Scientist: The target is a Roadblock/LAMTOR2 domain-containing protein from Candidatus Lokiarchaeota.

Target sequence: MMSNLEEYLENVCKKNIGISAIIVVGNEGLPIASFVDKNTDRTLIAAICAALRWIGKQFVGEIIAGNLKRILIDCSNGAILIQPLNHYGILIASCKSATLLNELDIELIQSFFSSNPPDSVNSIIM

Starting minibinder: SRAEALRRDIKVLKQAKRNVEEMIRAIPPGADPERRKSLEELAELLSKNIEEAEKLLEEEEAQ

Backbone model:
Amino acid sequence: MMSNLEEYLENVCKKNIGISAIIVVGNEGLPIASFVDKNTDRTLIAAICAALRWIGKQFVGEIIAGNLKRILIDCSNGAILIQPLNHYGILIASCKSATLLNELDIELIQSFFSSNPPDSVNSIIM
Amino acid sequence: SRAEALRRDIKVLKQAKRNVEEMIRAIPPGADPERRKSLEELAELLSKNIEEAEKLLEEEEAQ
């Protein structure tokens, strides 16, 4: 049975033609919601995401006195966005081009999470 | 604080490593050796990330 959050992510993909997959990883590093095809290993992707974000934080710290915001991976057959969702977790999205990922309305997604907090985050907010 | 952020990062990295180790154990013997190798390399990378993060936390807490 698909949760309200997963139904929402499906609708985001439908409204943003070209975005093919979305995974939300919670604050403990585990997938908490996704809309992906059934062959996608969400847990592996979350583990790769954790490694990339750690390395990215160190890289940014060595070159720029700032904090990592997001990672965009642009490749010949698509692009991947790794984007924080405030305190709710990390959004991982894929699509055919980086331009389409830049148009994704992160603030709207964050608003949905504010109105529909995942169980794993709920106790911190209260 | 920077120490609290490092502790959260370490927790996430350790969970990722545990998950990768479980994936490796789930591969039937002799099956998919390229996947096994890739997962083992990822687990090693995560181990190095954790070691680095723990060293930074020790330095931060020593200040």
């Amino acid at each position: 049975m698909m949760s309200n959050l997963e139904e929402y992510l499906e609708n985001v993909c439908k409204k943003n033609i070209g975005i093919s997959a979305i995974i939300v990883v919670g604050n403990e590093g585990l997938p908490i919601a996704s809309f992906v095809d059934k062959n996608t290993d969400r847990t592996l992707i979350a583990a790769i995401c954790a490694a990339l974000r750690w390395i990215g934080k160190q890289f940014v710290g060595e070159i720029i006195a700032g904090n990592l915001k997001r990672i965009l991976i642009d490749c010949s057959n698509g692009a991947i966005l790794i984007q924080p969702l405030n305190h709710y977790g990390i959004l991982i999205a894929s699509c055919k081009s980086a331009t389409l990922l830049n148009e994704l309305d992160i603030e709207l997604i964050q608003s949905f999470f504010s109105s529909n907090p995942p169980d794993s985050v709920n106790s911190i907010i209260m | 604080s920077r120490a609290e952020a490092l502790r959260r990062d370490i927790k996430v990295l350790k969970q990722a490593k545990r998950n990768v180790e479980e994936m490796i154990r789930a591969i039937p013997p002799g099956a998919d050796p390229e996947r096994r190798k890739s997962l083992e390399e990822l687990a090693e990378l995560l181990s190095k990330n954790i070691e680095e993060a723990e060293k930074l936390l020790e330095e931060e807490e020593a200040q």

Colleague: Every structure and every change in binding discussed here is a computational prediction, unconfirmed by measurement.

Scientist: The first mutant has serine in place of the binder's Asn19, which rests against target Thr43 from helix 1. What happens?

Colleague: Computed binding goes up, and this becomes the baseline. Ser19 only grazes target Leu30 and Thr43. A small side chain may fit more easily here, though the contacts don't explain the gain.

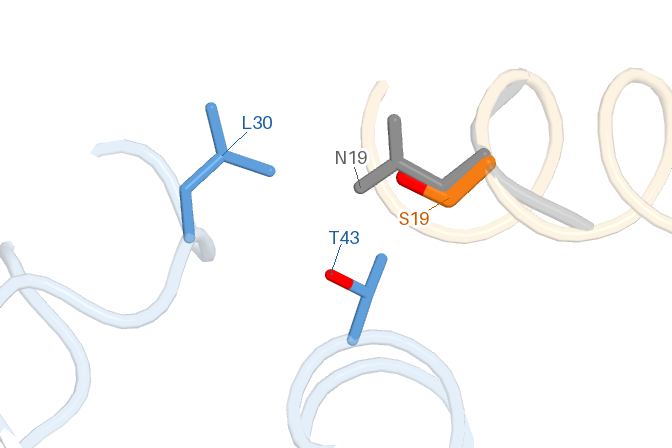
Serine in place of Asn19 near target Leu30 and Thr43, with the old side chain gray, the new one orange and target residues blue. Only one of the repeated predictions is pictured each time, with dashes for its possible hydrogen bonds; only those that persist from model to model count as bonds in the text.

Scientist: In helix 2, Glu52 lies against target Trp54 and hydrogen-bonds to it. What about methionine in its place?

Colleague: That comes out far behind in the prediction, so Glu52 stays. Methionine touches target Trp54 and Gln58 but makes no hydrogen bond. The position may prefer a polar group to extra hydrophobic surface.

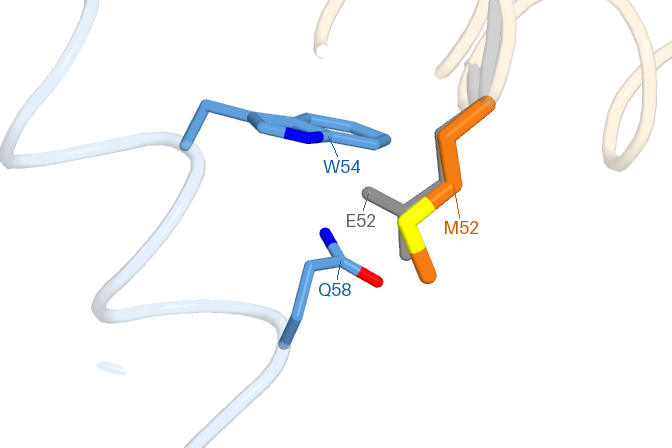
Methionine in place of Glu52, with target Trp54 and Gln58.

Scientist: Take arginine in place of Glu21, leucine in place of Asn49 and valine in place of Glu52. Glu21 has no lasting target contact, while the other two touch target Trp54.

Colleague: The predicted effect is strongly negative, and the baseline stands. Arg21 stays off the interface, and Leu49 reaches target Ala51, Trp54 and Ile55. Val52 touches that tryptophan without a hydrogen bond, and binder Leu6 loses contact with it. Removing Glu52 may again be costly, but the swaps aren't separated.

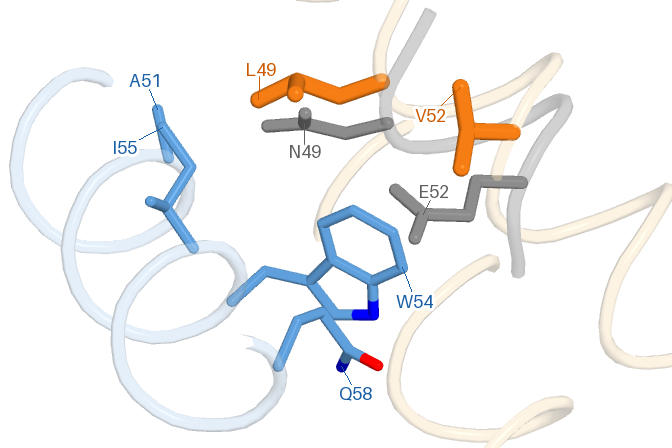
Leucine in place of Asn49 and valine in place of Glu52, with target Ala51, Trp54, Ile55 and Gln58.

Scientist: And glutamine in place of Asp9, tyrosine in place of Ser19 and isoleucine in place of Asn49? Asp9 and Asn49 touch target Trp54, Asp9 forms a salt bridge with target Lys57, and Ser19 skims the surface.

Colleague: Computed binding drops sharply, so none is kept. Tyr19 meets target Leu30 and Thr43, and Ile49 covers target Ala51, Trp54 and Ile55. However, the salt bridge disappears, as do the contacts of binder Gln15 and Glu52. Those losses plausibly outweigh the added packing.

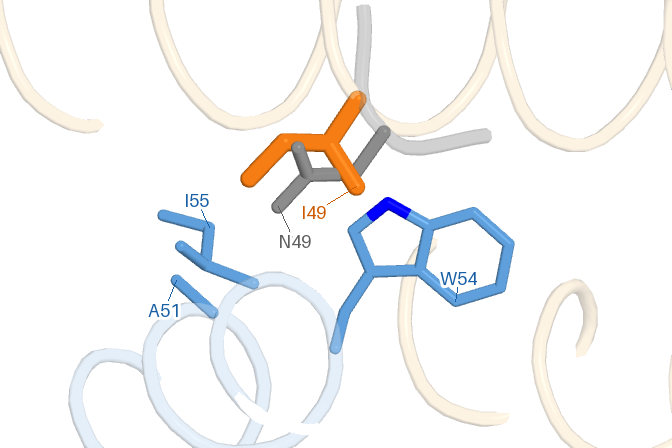
Isoleucine in place of Asn49, with target Ala51, Trp54 and Ile55.

Scientist: Suppose there is proline in place of the salt-bridging Asp9, and isoleucine in place of both Leu42 and Leu46. Leu42 brushes target Leu44, Ile48 and Ala51, and Leu46 sits against that alanine.

Colleague: The set is predicted to be very harmful and is dropped. The binder has no reliable placement on the target. Proline cannot form the salt bridge and tends to break helices, making it a reasonable suspect.

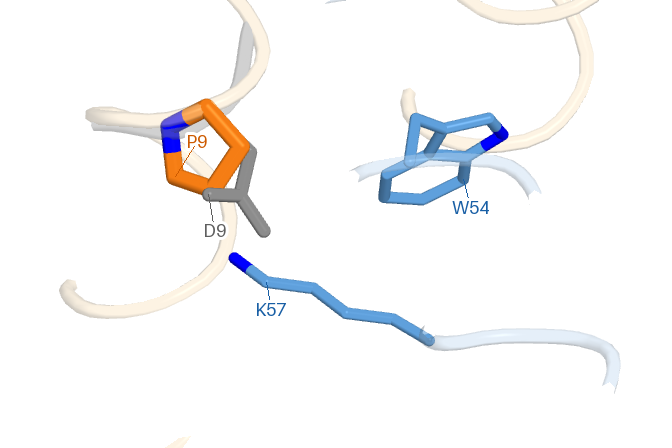
Proline in place of Asp9, overlaid on the earlier pose with target Trp54 and Lys57.

Scientist: What about phenylalanine in place of both Leu42 and Asn49, with glutamate in place of Lys48? Leu42 makes only those glancing contacts, Asn49 touches target Trp54, and Lys48 has no steady target partner.

Colleague: This mutant comes out ahead in the prediction and becomes the baseline. Phe42 lies against target Leu44, Ala47, Ile48 and Ala51, and Phe49 against target Ala51, Trp54 and Ile55. Binder Glu48 stays clear. The rings probably cover this hydrophobic helix face well enough to offset losing the binder's Leu46 contact and Glu52 hydrogen bond, though no single swap can be credited.

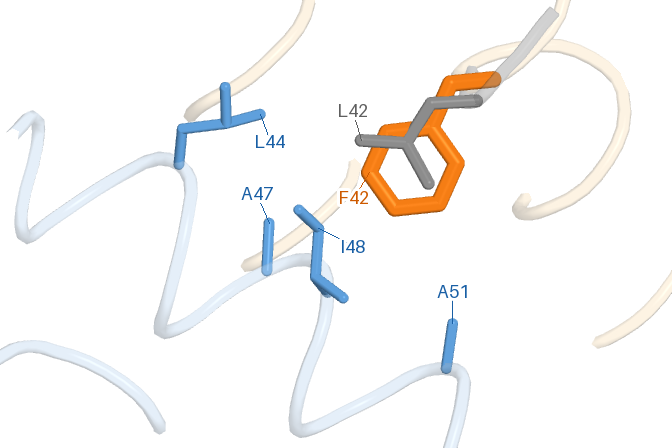
Phenylalanine in place of Leu42, with target Leu44, Ala47, Ile48 and Ala51.

Scientist: On helix 1, consider threonine in place of Gln15, methionine in place of Ala16 and arginine in place of Met23. Gln15 touches target Leu30, Ala16 target Ala47, and Met23 target Thr43 and Leu44.

Colleague: Computed binding goes down steeply, leaving the baseline unchanged. No dependable bound arrangement emerges. Methionine might crowd the space alanine fits, or arginine might bring charge onto a largely nonpolar patch.

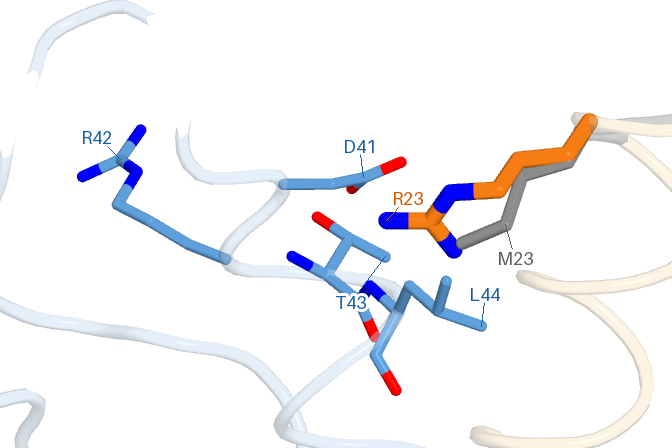
Arginine in place of Met23, overlaid on the earlier pose with target Asp41, Arg42, Thr43 and Leu44.

Scientist: How do glutamine in place of Arg8, aspartate in place of Glu52 and arginine in place of Lys55 fare? Arg8 grazes target Met126, Glu52 now just brushes target Trp54, and Lys55 has no stable target contact.

Colleague: The predicted effect is positive, and all three join the baseline. Gln8 hydrogen-bonds to the backbone of target Asn27, in a loop. Asp52 keeps the negative charge and light contact, while Arg55 remains off the interface. The new bond is a plausible cause, though it isn't tested alone.

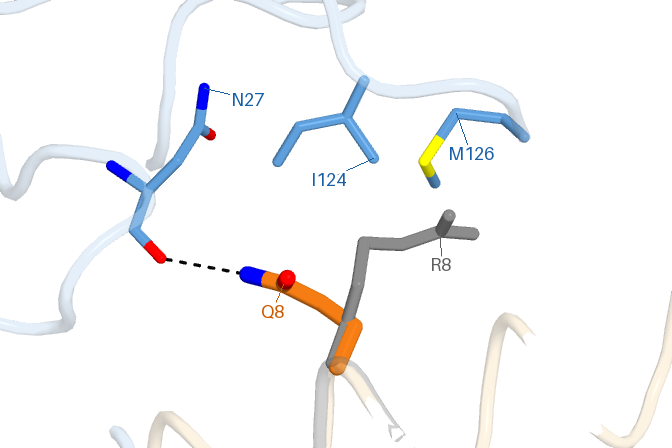
Glutamine in place of Arg8, with target Asn27, Ile124 and Met126.

Scientist: Next come phenylalanine in place of Val20, glutamate in place of Phe42 and leucine in place of Ala53. Val20 skims target Ala47, Phe42 covers the patch around it, and Ala53 meets target Trp54.

Colleague: That mutant falls far behind in the prediction and is set aside. Its position on the target is uncertain. Burying a carboxylate on a hydrophobic patch is probably costly, and the two enlarged side chains may add crowding.

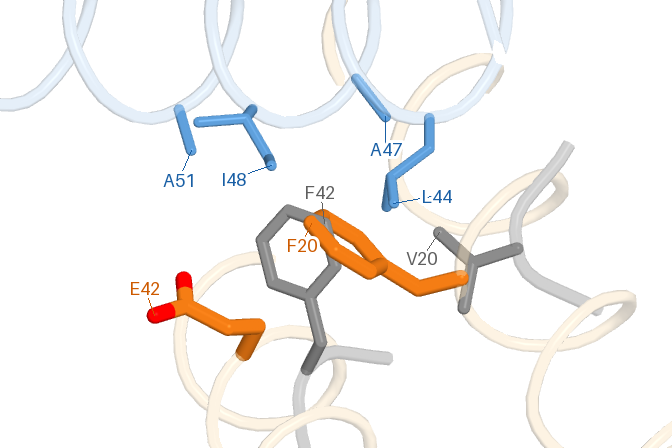
Glutamate in place of Phe42 and phenylalanine in place of Val20, with target Leu44, Ala47, Ile48 and Ala51.

Scientist: What of phenylalanine in place of Leu13, glutamine in place of Phe49 and arginine in place of Ala53? All three old residues touch target Trp54, and Leu13 also meets target Ala50.

Colleague: Together they are predicted to be very harmful, so the baseline holds. There is no trustworthy complex to inspect, but changing three nonpolar neighbours of that tryptophan likely spoils the fit around it.

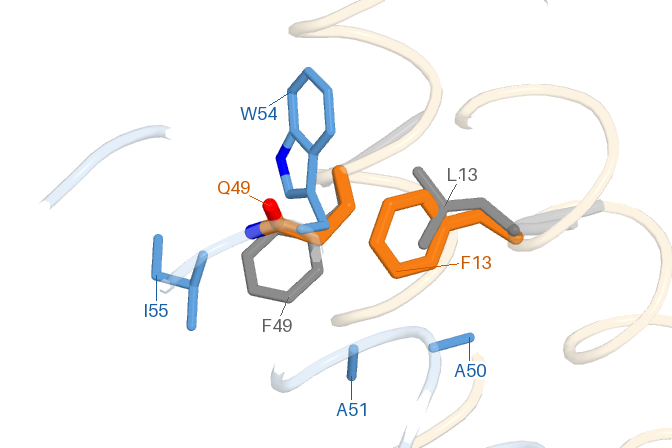
Phenylalanine in place of Leu13 and glutamine in place of Phe49, overlaid on the earlier pose with target Ala50, Ala51, Trp54 and Ile55.

Scientist: And aspartate in place of Ser19, leucine in place of Phe42 and alanine in place of Phe49? The serine grazes target Leu30 and Thr43, while the rings cover the target helix.

Colleague: Computed binding goes down, and the swaps are discarded. Asp19 meets target Thr43, Leu42 hardly reaches its patch, and Ala49 retains only target Trp54. Binder Leu45 and Leu46 gain contacts, while Val12 loses target Ala50. The neighbouring leucines seem unable to make up for the rings.

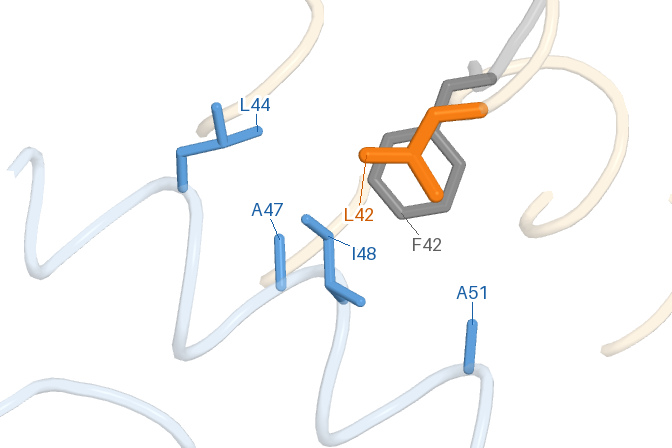
Leucine in place of Phe42, with target Leu44, Ala47, Ile48 and Ala51.

Scientist: Consider histidine in place of Gln8, glutamate in place of Asp32 and glutamine in place of Phe49. Gln8 bonds to target Asn27, Asp32 is in a loop without steady target contact, and Phe49 spans target Ala51, Trp54 and Ile55.

Colleague: The predicted effect is strongly negative, so nothing carries forward. His8 preserves the backbone bond, and Glu32 stays clear. Gln49 touches and hydrogen-bonds to target Trp54 but gives up target Ala51 and Ile55, and binder Val12 loses target Gly29 and Ala50. A hydrogen bond appears a poor trade for that hydrophobic coverage.

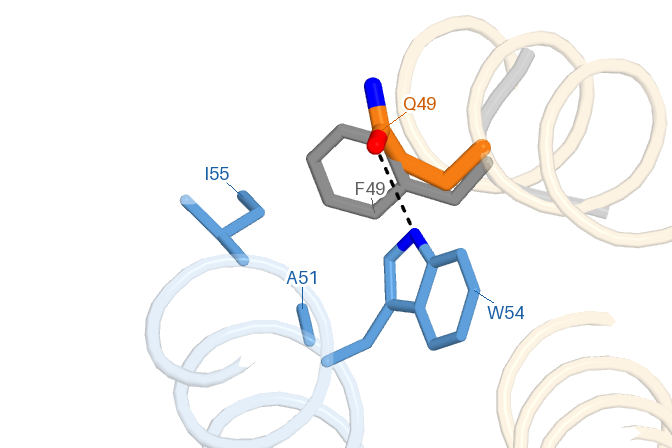
Glutamine in place of Phe49, with target Ala51, Trp54 and Ile55.

Scientist: What happens with lysine in place of Ala16, alanine in place of Met23 and aspartate in place of Leu39? Ala16 faces target Ala47, Met23 meets target Thr43 and Leu44, and Leu39 brushes that leucine.

Colleague: It comes out far behind the baseline in the prediction and is dropped. No clear binding arrangement appears. Adding two charges near nonpolar surface while trimming the methionine could explain it.

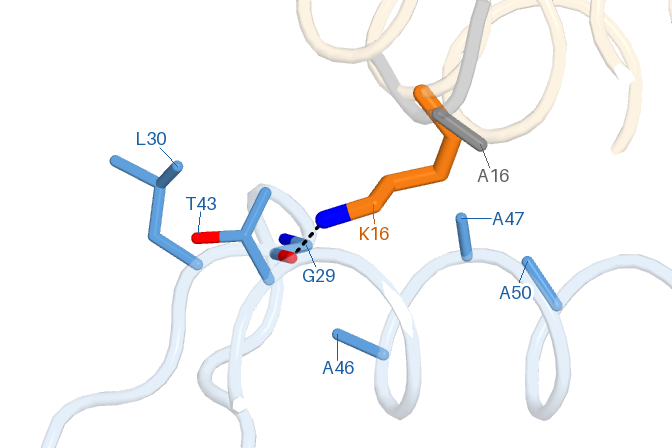
Lysine in place of Ala16, with target residues including Leu30, Thr43, Ala47 and Ala50.

Scientist: How about tryptophan in place of both Asp9 and Leu39, with leucine in place of Met23? Asp9 engages target Trp54 and Lys57, and the other two lie by target Leu44.

Colleague: Computed binding falls a long way, and the baseline remains. The binder cannot be placed reliably. Losing the salt-bridging acid and accommodating two bulky rings are both possible causes.

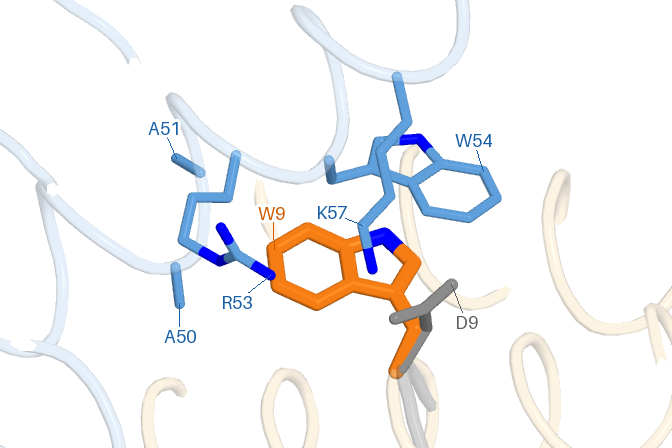
Tryptophan in place of Asp9, overlaid on the earlier pose with target residues including Arg53, Trp54 and Lys57.

Scientist: What does phenylalanine in place of Leu13 do alone? The leucine sits against target Ala50 and Trp54.

Colleague: It is predicted to be very harmful, so leucine stays. Phe13 touches the same two residues, but binder Val12 loses target Ala50. The rigid ring may be too bulky for this spot.

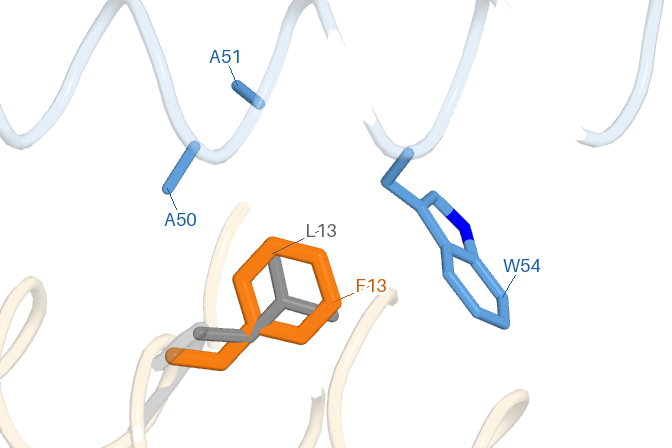
Phenylalanine in place of Leu13, with target Ala50, Ala51 and Trp54.

Scientist: And lysine in place of Leu13, at that same contact with target Ala50 and Trp54?

Colleague: The predicted effect is strongly negative, and leucine is retained. No convincing complex results. Lysine would probably bury a charge, so both shape and hydrophobicity seem to matter here.

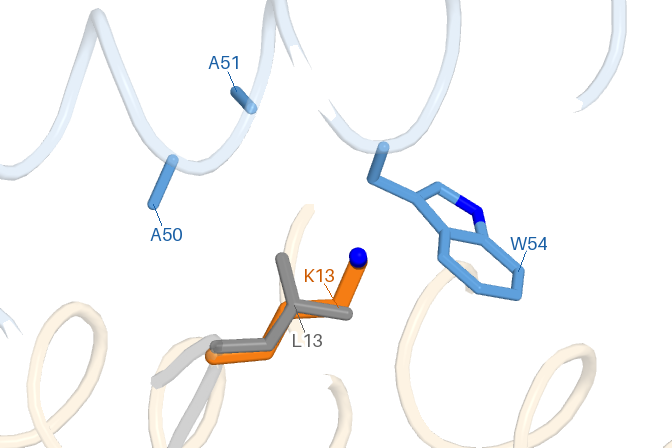
Lysine in place of Leu13, overlaid on the earlier pose with target Ala50, Ala51 and Trp54.

Scientist: Which design is best overall?

Colleague: The baseline carrying Gln8, Ser19, Phe42, Glu48, Phe49, Asp52 and Arg55. It comes out far ahead of the start in the prediction, with a confidently modelled interface.

Final sequence: SRAEALRQDIKVLKQAKRSVEEMIRAIPPGADPERRKSLEEFAELLSEFIEDAERLLEEEEAQ

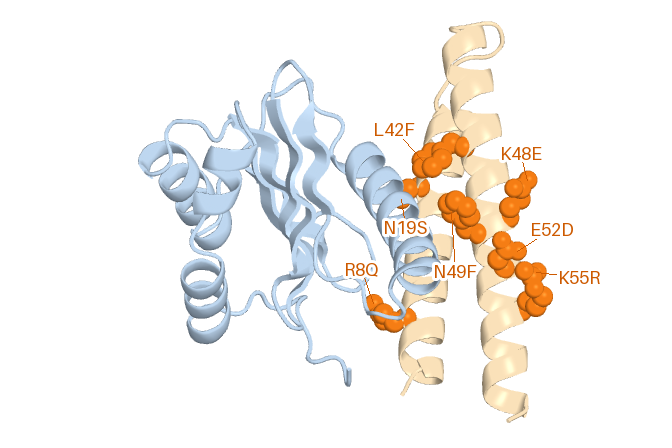
The whole final complex, with the target pale blue, the binder pale orange and side chains that differ from the start as orange spheres.

Scientist: So what does this target want from a binder?

Colleague: The predictions favor hydrophobic coverage of the target helix from Leu44 to Ile55, with phenylalanines at binder positions 42 and 49. Binder Leu6, Leu13, Ala53 and Leu56 help surround target Trp54, while small Ala16 faces target Ala47 and flexible Met23 meets target Thr43 and Leu44.

Around that core, they favor polar partners: binder Asp9 for target Lys57, binder Arg35 for target Asp41, and binder Gln8 for the backbone of target Asn27. They also favor serine at binder position 19 and an acid at 52.

They disfavor a ring or a charge at binder position 13 and a nonpolar residue at 52. Less certainly, since these swaps come in groups, they argue against proline in helix 1, larger residues at 16 and 53, and charges facing the target's hydrophobic patch.